# A nanobody on the surface of a jacalin-type lectin domain

The surface covered by this nanobody was a patch of β-strands, bordered by the N-terminus and a short loop, on a jacalin-type lectin domain-containing protein from Flavobacteriales. It presented both hydrophobic side chains and polar groups.

Target sequence: MNHYIIKSIGGGGGSLFDMSTVQSVGIHAGKYVDQIIINGVTHGGGGGDNDGTLILEDDEFVERIDYRAGKYIDYIKFTTNKNRSIAGGGRGGSENTIDGKLIAISGQSGEYVDSLNFLLETN

Starting nanobody: QWQLVESGGGLVQAGGSLRLSCTASGFISGVLLMGWYRQTAGNEREWVAFIFSGGATLYADSVKGRFTISRDNAKNTVYLQMNSLKPEDTAVYYCAALGRYSPGTSWGQGTPVTVSS

Structure prediction before any mutation:
Amino acid sequence: MNHYIIKSIGGGGGSLFDMSTVQSVGIHAGKYVDQIIINGVTHGGGGGDNDGTLILEDDEFVERIDYRAGKYIDYIKFTTNKNRSIAGGGRGGSENTIDGKLIAISGQSGEYVDSLNFLLETN
Amino acid sequence: QWQLVESGGGLVQAGGSLRLSCTASGFISGVLLMGWYRQTAGNEREWVAFIFSGGATLYADSVKGRFTISRDNAKNTVYLQMNSLKPEDTAVYYCAALGRYSPGTSWGQGTPVTVSS
Repeated sequence: MNHYIIKSIGGGGGSLFDMSTVQSVGIHAGKYVDQIIINGVTHGGGGGDNDGTLILEDDEFVERIDYRAGKYIDYIKFTTNKNRSIAGGGRGGSENTIDGKLIAISGQSGEYVDSLNFLLETN
Repeated sequence: QWQLVESGGGLVQAGGSLRLSCTASGFISGVLLMGWYRQTAGNEREWVAFIFSGGATLYADSVKGRFTISRDNAKNTVYLQMNSLKPEDTAVYYCAALGRYSPGTSWGQGTPVTVSS
């Protein structure tokens, strides 16, 4: 369990935010994901509805990411090994799934979340 | 594309220290993290440490507290300071880079480290 890969989704706009490990994830969203909040740090703009915050327990990790994306992140859902989830966003973009243990996230953002980069541990 | 060149390996007595360096050259846009792996004969490469572009670090349990990864952005160089070395740390150490535009891991040539008892 020490193989690592990067999976990148979304478009090329916005400004880079640095990669960090994940202890909590929050989402504000509407038609697009307006904000992703990683460990209490907000990335994105001020719009969207508050879809809540998922705080990972000690032996808990995100193992599945469902998403829709194009120029922006339209929709994202994080699902943990304990079957807890947080999701937000609209119906635009192409639907896809990523499997793997999520270690860290970076991305690009502006008025919305433009793109995300996931560091994943795979088998 | 970018190239990774390691240096600093060698022979050291148990309890001693070594500092490995990895210099990245060429085009380095899109690198999200760099790190170190190690490999003993007949085994898969084992992850040791990562340093993220923002400076945060992550360590394997087997080296935590003994090894420190750091970066000098001006020199495009990542370091692995290895203290309190044990014979079990004997391996070929590889620098690695992971980025958004390259789906696989980029590797250096490896630098051998031998820790004698």

Every structure and binding effect here was predicted by computation, and none was measured. Numbering runs sequentially along each chain and follows no antibody scheme.

At the start, the binder's three CDR loops shared the patch. CDR1 and CDR2 lay over target Met19 and Leu119, while CDR3 followed the target strand from Tyr4 to Ser8. All mutations were in the binder, and each mutant was compared with the baseline, the best design up to that point.

## CDR2 and CDR3 over the target's strands

L58V shortened a CDR2 leucine that only grazed target Ile103. It was predicted to impair binding severely. Val58 brushed target Thr21 instead, and binder Leu98 lost its packing against target Tyr4, suggesting that even a peripheral residue could influence how the binder sat.

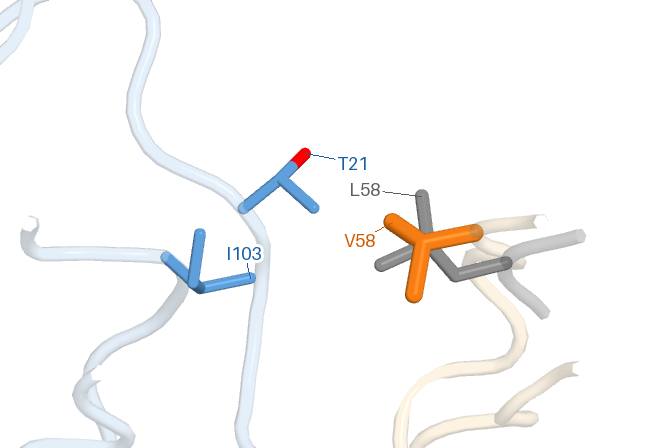
L58V near target Thr21 and Ile103, with the old side chain in gray, the new one in orange and target residues in blue. Each close-up shows one of several predicted models, with close polar atoms joined by dashes; only those that persist from model to model count as bonds in the text.

F50L replaced the CDR2 ring that rested against target Tyr4 and Leu119. The modelled interaction became much weaker, and the mutant could not be placed reliably on the target. Leucine, though hydrophobic, probably lacked the breadth to span both partners.

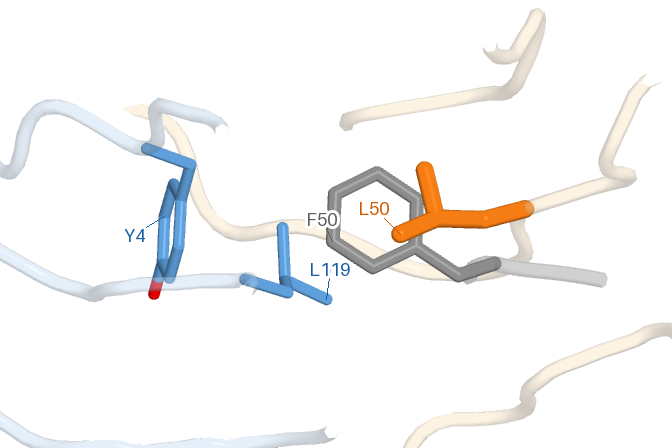
F50L with target Tyr4 and Leu119.

L98Y/T105S changed two CDR3 residues: Leu98 lay along target Tyr4, Ile5 and Ile6, and Thr105 just reached Tyr4. The predicted effect was about neutral, so the baseline stayed. Tyr98 packed against target Tyr4 and Ile6. In CDR2, Ser53 gained contact with target Asp18, and both Ser53 and Gly54 hydrogen-bonded to the backbone of target Met19. These contacts did not explain the lack of a net gain.

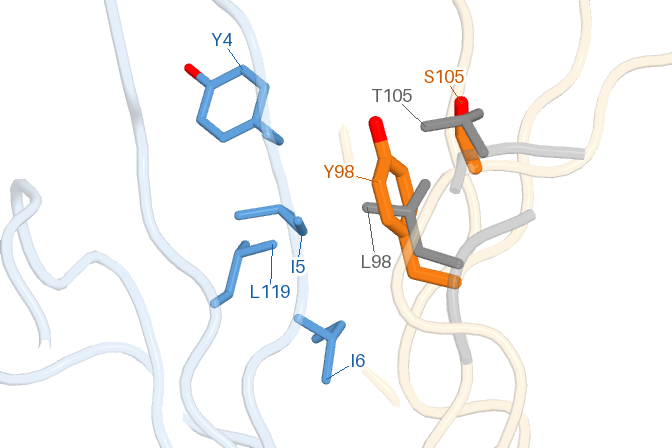
L98Y/T105S with target Tyr4, Ile5, Ile6 and Leu119.

L32G/F50M/S53G altered Leu32, which touched target Ile6, Met19 and Asn117; Phe50, over target Tyr4 and Leu119; and Ser53, at the fringe of target Asp18 and Met19. This mutant was far inferior by the score and had no dependable binding geometry. Lost hydrophobic bulk and a more flexible backbone were plausible causes, but no single mutation could be blamed.

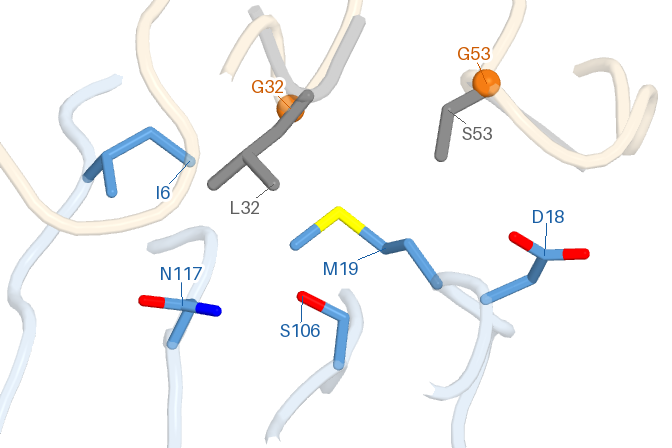
L32G/S53G overlaid on the earlier design's pose, with target Ile6, Asp18, Met19 and Asn117.

## CDR2 beside the target's Asp18–Thr21 loop

G54V added a branched side chain where glycine had lightly touched target Asp18. It was expected to reduce affinity sharply. Val54 did pack against Asp18, but covering a carboxylate with a nonpolar group can be costly, and valine may have restricted a turn that glycine made easily.

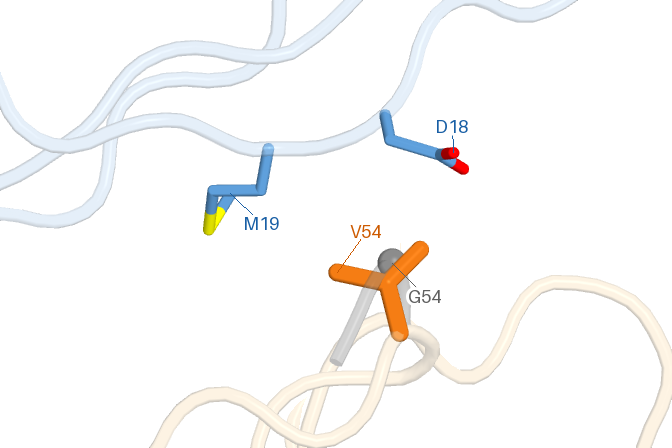
G54V beside target Asp18 and Met19.

S53A/G54D/T105L changed residues with only glancing contacts: Ser53 with target Asp18 and Met19, Gly54 with Asp18, and Thr105 with Tyr4. The predicted effect was strongly negative, and no trustworthy complex emerged. Asp54 may have repelled target Asp18 or constrained the turn, although the other mutations could also have contributed.

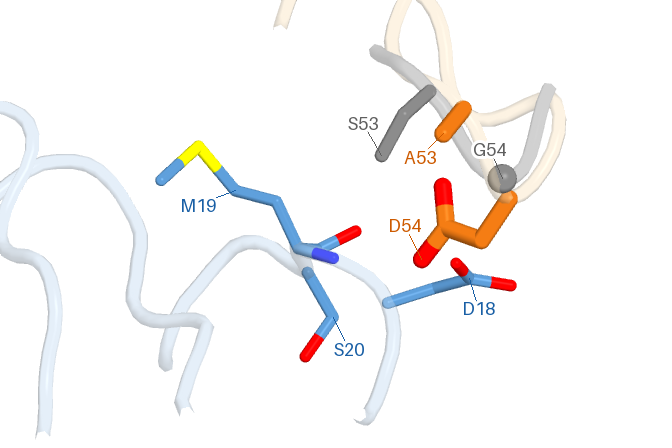
S53A/G54D overlaid on the earlier design's pose, with target Asp18, Met19 and Ser20.

F52Y/L98F added a hydroxyl to Phe52, which sat on target Met19, Ala104 and Leu119, and replaced Leu98, which lay along target Tyr4 to Ile6. Binding was predicted to be greatly impaired. Tyr52 kept the same partners, and Phe98 retained target Tyr4 and Ile6. So small a change in contacts did not explain so large a loss.

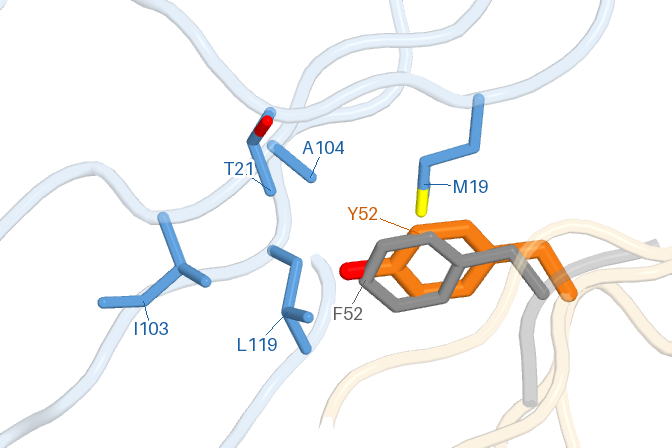
F52Y among target Met19, Thr21, Ala104 and Leu119.

F52Y/S53T paired the same ring change with a mutation of Ser53, which skimmed target Asp18 and Met19. The modelled interaction got weaker. Tyr52 kept its packing and added a hydrogen bond to target Thr21, while Thr53 only brushed Asp18. The new bond perhaps failed to repay the cost of removing water from the hydroxyl, or threonine may have suited the turn poorly.

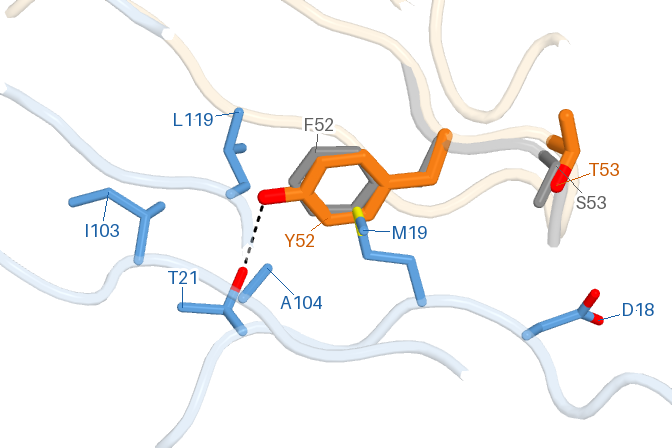
F52Y/S53T with target Asp18, Met19, Thr21, Ala104 and Leu119.

## CDR3 along the target's Tyr4–Ile6 strand

L98Y alone replaced the leucine lying against target Tyr4, Ile5 and Ile6. It was predicted to improve binding and became the baseline. Tyr98 packed against Ile6, binder Ser53 met target Asp18, and Ser53 and Gly54 again hydrogen-bonded to the backbone of target Met19. The larger ring may have reseated the binder in a way that helped CDR2. Comparison with L98Y/T105S implied that T105S had cancelled the benefit there.

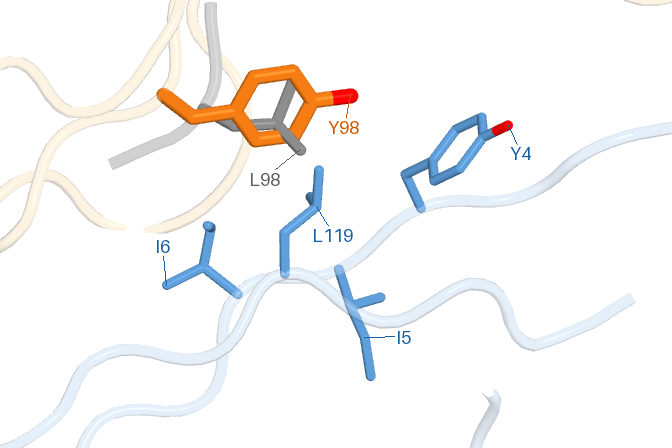
L98Y with target Tyr4, Ile5, Ile6 and Leu119.

V31I/Y98L/Y101G changed Val31, which had no consistent target contact; Tyr98, on target Ile6; and Tyr101, which grazed target Gln108. The mutant was inferior by the score. Leu98 recovered its original partners, while Ile31 and Gly101 made no stable contact. Undoing L98Y probably accounted for at least part of the loss.

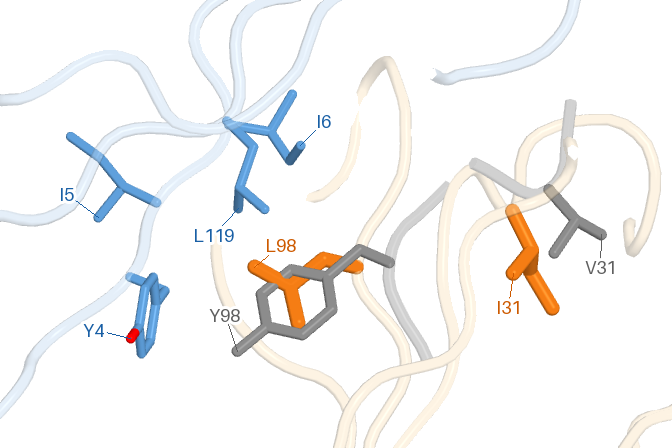
V31I/Y98L with target Tyr4, Ile5, Ile6 and Leu119.

## The patch around target Met19 and Leu119

F50L/L58V, now on the Tyr98 baseline, replaced the ring over target Tyr4 and Leu119 and the leucine near target Ile103. Affinity was expected to fall steeply, and the binder's placement was uncertain. Each mutation had been unfavorable alone, and Tyr98 apparently could not compensate for the pair.

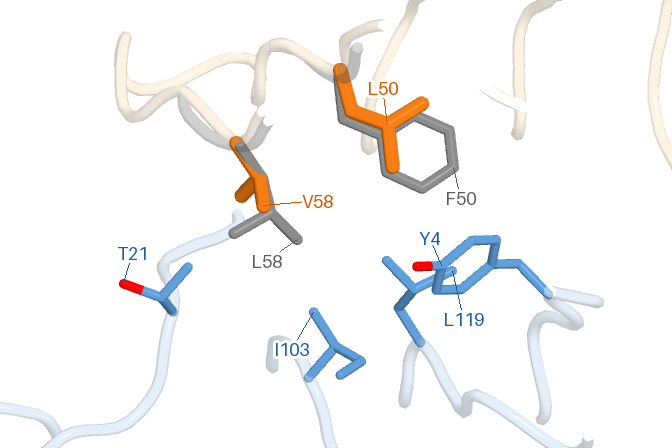
F50L/L58V overlaid on the earlier design's pose, with target Tyr4, Thr21, Ile103 and Leu119.

F52Y/G54V altered Phe52, which now touched target Met19, Thr21, Ala104 and Leu119, and Gly54, whose backbone bonded to that of Met19. The predicted effect was heavily negative, with no reliable structure for the complex. Valine may again have disturbed the turn, though its share could not be separated from that of Tyr52.

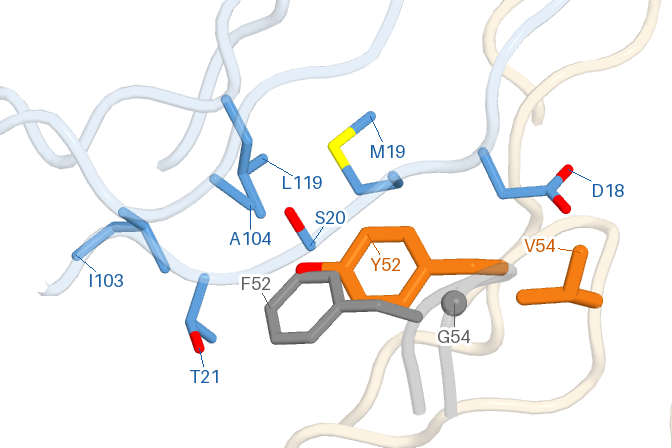
F52Y/G54V with target Asp18, Met19, Thr21, Ala104 and Leu119.

F52W enlarged the ring lying on target Met19, Thr21, Ala104 and Leu119. The modelled interaction became far weaker, and the binder shifted. Trp52 reached target Ile6, Asp18, Met19 and Ser106, hydrogen-bonding to the serine, and the Gly54 backbone bonded to Asp18. In CDR1, Leu32 lost target Ile6 and Met19, and Leu33 traded Leu119 for Ile6. The indole seemed too bulky to fit without displacing established packing.

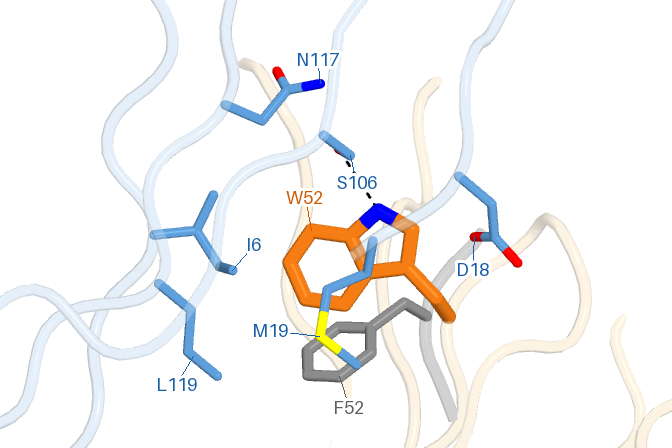
F52W with the old binder laid onto the new pose, beside target Ile6, Asp18, Met19 and Ser106.

L33V/F52L/Y101N reduced the size of Leu33, on target Leu119; Phe52, on target Met19, Thr21, Ala104 and Leu119; and Tyr101, at the edge of target Gln108. The mutant was superior by the score, and all three mutations entered the baseline. Val33 kept Leu119, Leu52 lay against target Met19 and Ser20, and the Asn101 backbone hydrogen-bonded to target Ser8. Binder Tyr98 also gained target Tyr4. Together, the smaller residues may have allowed a closer fit.

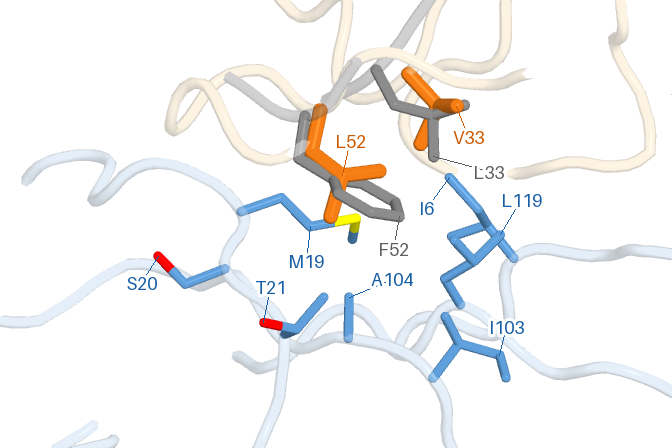
L33V/F52L with target Met19, Ser20, Thr21, Ala104 and Leu119.

L52F put phenylalanine back in place of the leucine touching target Met19 and Ser20. It was predicted to impair binding greatly. The ring regained its former partners, but binder Trp47 lost target Asn2, Ser53 lost its packing against Asp18, and Gly54 lost its bond to Met19. Leucine was therefore preferred alongside Val33 and Asn101, probably because it let the neighboring turn stay against the target loop.

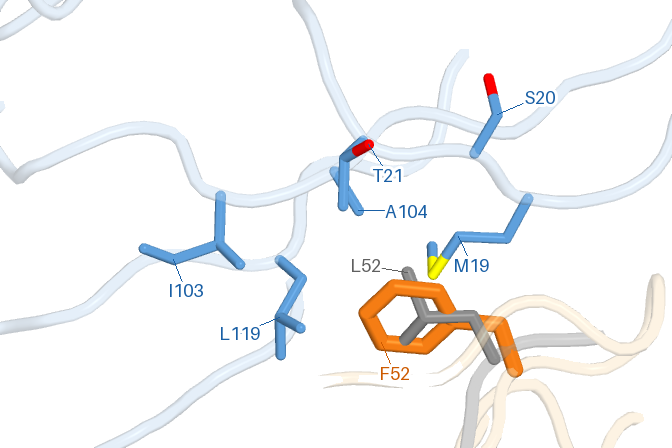
L52F with target Met19, Ser20, Thr21, Ala104 and Leu119.

## The polar edges at target Ser8 and Asp18

N101S/P103E changed two CDR3 residues: Asn101, whose backbone bonded to target Ser8, and Pro103, which had no persistent target contact. The pair was expected to enhance affinity and was carried into the baseline. Ser101 kept the backbone bond and added hydrogen bonds to the backbone of target Ile6 and Ser8 and to the Ser8 side chain. Glu103 made no lasting contact, and binder Leu32 lost target Ile6. A short hydroxyl side chain seemed well matched to this strand, although removing the proline may also have helped the loop.

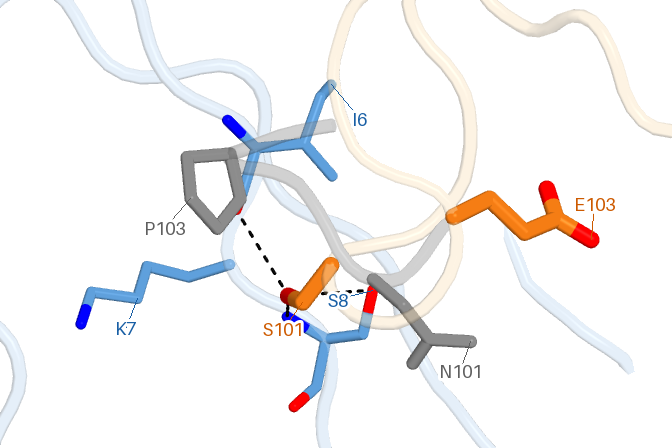
N101S/P103E with target Ile6, Lys7 and Ser8.

L52I/S53Y replaced Leu52, on target Met19 and Ser20, and Ser53, which touched target Asp18 and bonded to the Met19 backbone. The predicted effect was large and negative. Ile52 kept the same partners, and binder Leu32 regained target Ile6. Tyr53 still touched Asp18 but bonded to Met19 through its own backbone, while Gly54 lost its bond. The bulky tyrosine or the β-branched isoleucine may have rearranged the turn.

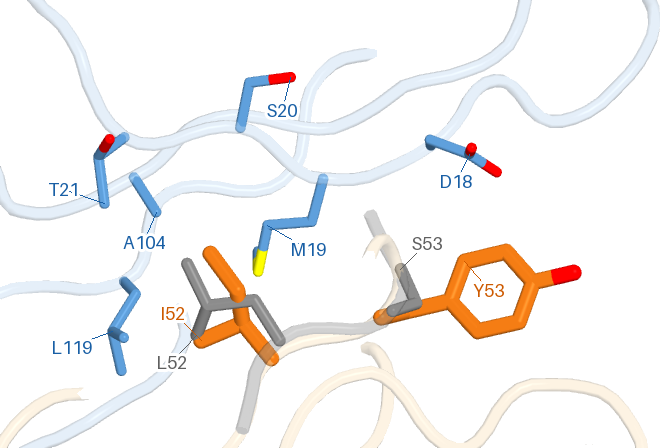
L52I/S53Y with target Asp18, Met19, Ser20 and Thr21.

## The interface as a whole

The best design carried L33V/F52L/L98Y/Y101S/P103E relative to the start. It was far superior to the starting nanobody by the score, and its interface was predicted with confidence.

Final nanobody: QWQLVESGGGLVQAGGSLRLSCTASGFISGVLVMGWYRQTAGNEREWVAFILSGGATLYADSVKGRFTISRDNAKNTVYLQMNSLKPEDTAVYYCAAYGRSSEGTSWGQGTPVTVSS

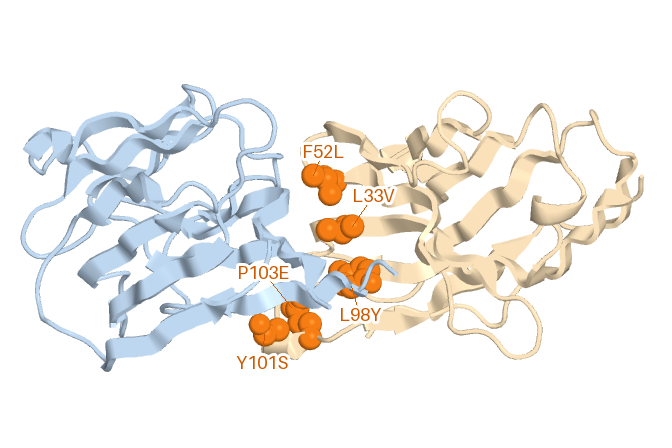
The whole final complex, with the target in pale blue, the binder in pale orange and the side chains that differ from the start as orange spheres.

The predictions favored a hydrophobic center with closely matched side-chain sizes. On the binder, that meant aromatic Phe50 over target Tyr4 and Leu119, Tyr98 on target Ile6, and aliphatic Leu32, Val33 and Leu52 around target Met19 and Leu119. The framework extended the interface, with Trp47 on target Asn2 and Tyr4, and Glu44 at target Met1 and His3.

At the edges, they favored small residues able to hydrogen-bond to the target's backbone: binder Ser53 and Gly54 at Met19, and Ser101 at Ile6 and Ser8. Binder Arg100 added a side-chain bond to target Gln108.

They argued against leucine at binder position 50, valine at 54 or 58, serine at 105 alongside Tyr98, and aromatic rings at 52 once its neighbors were smaller. Replacing Ser53 also fared poorly, though only ever in combination. New contacts alone were a poor guide, since several mutants gained one while the modelled interaction grew weaker.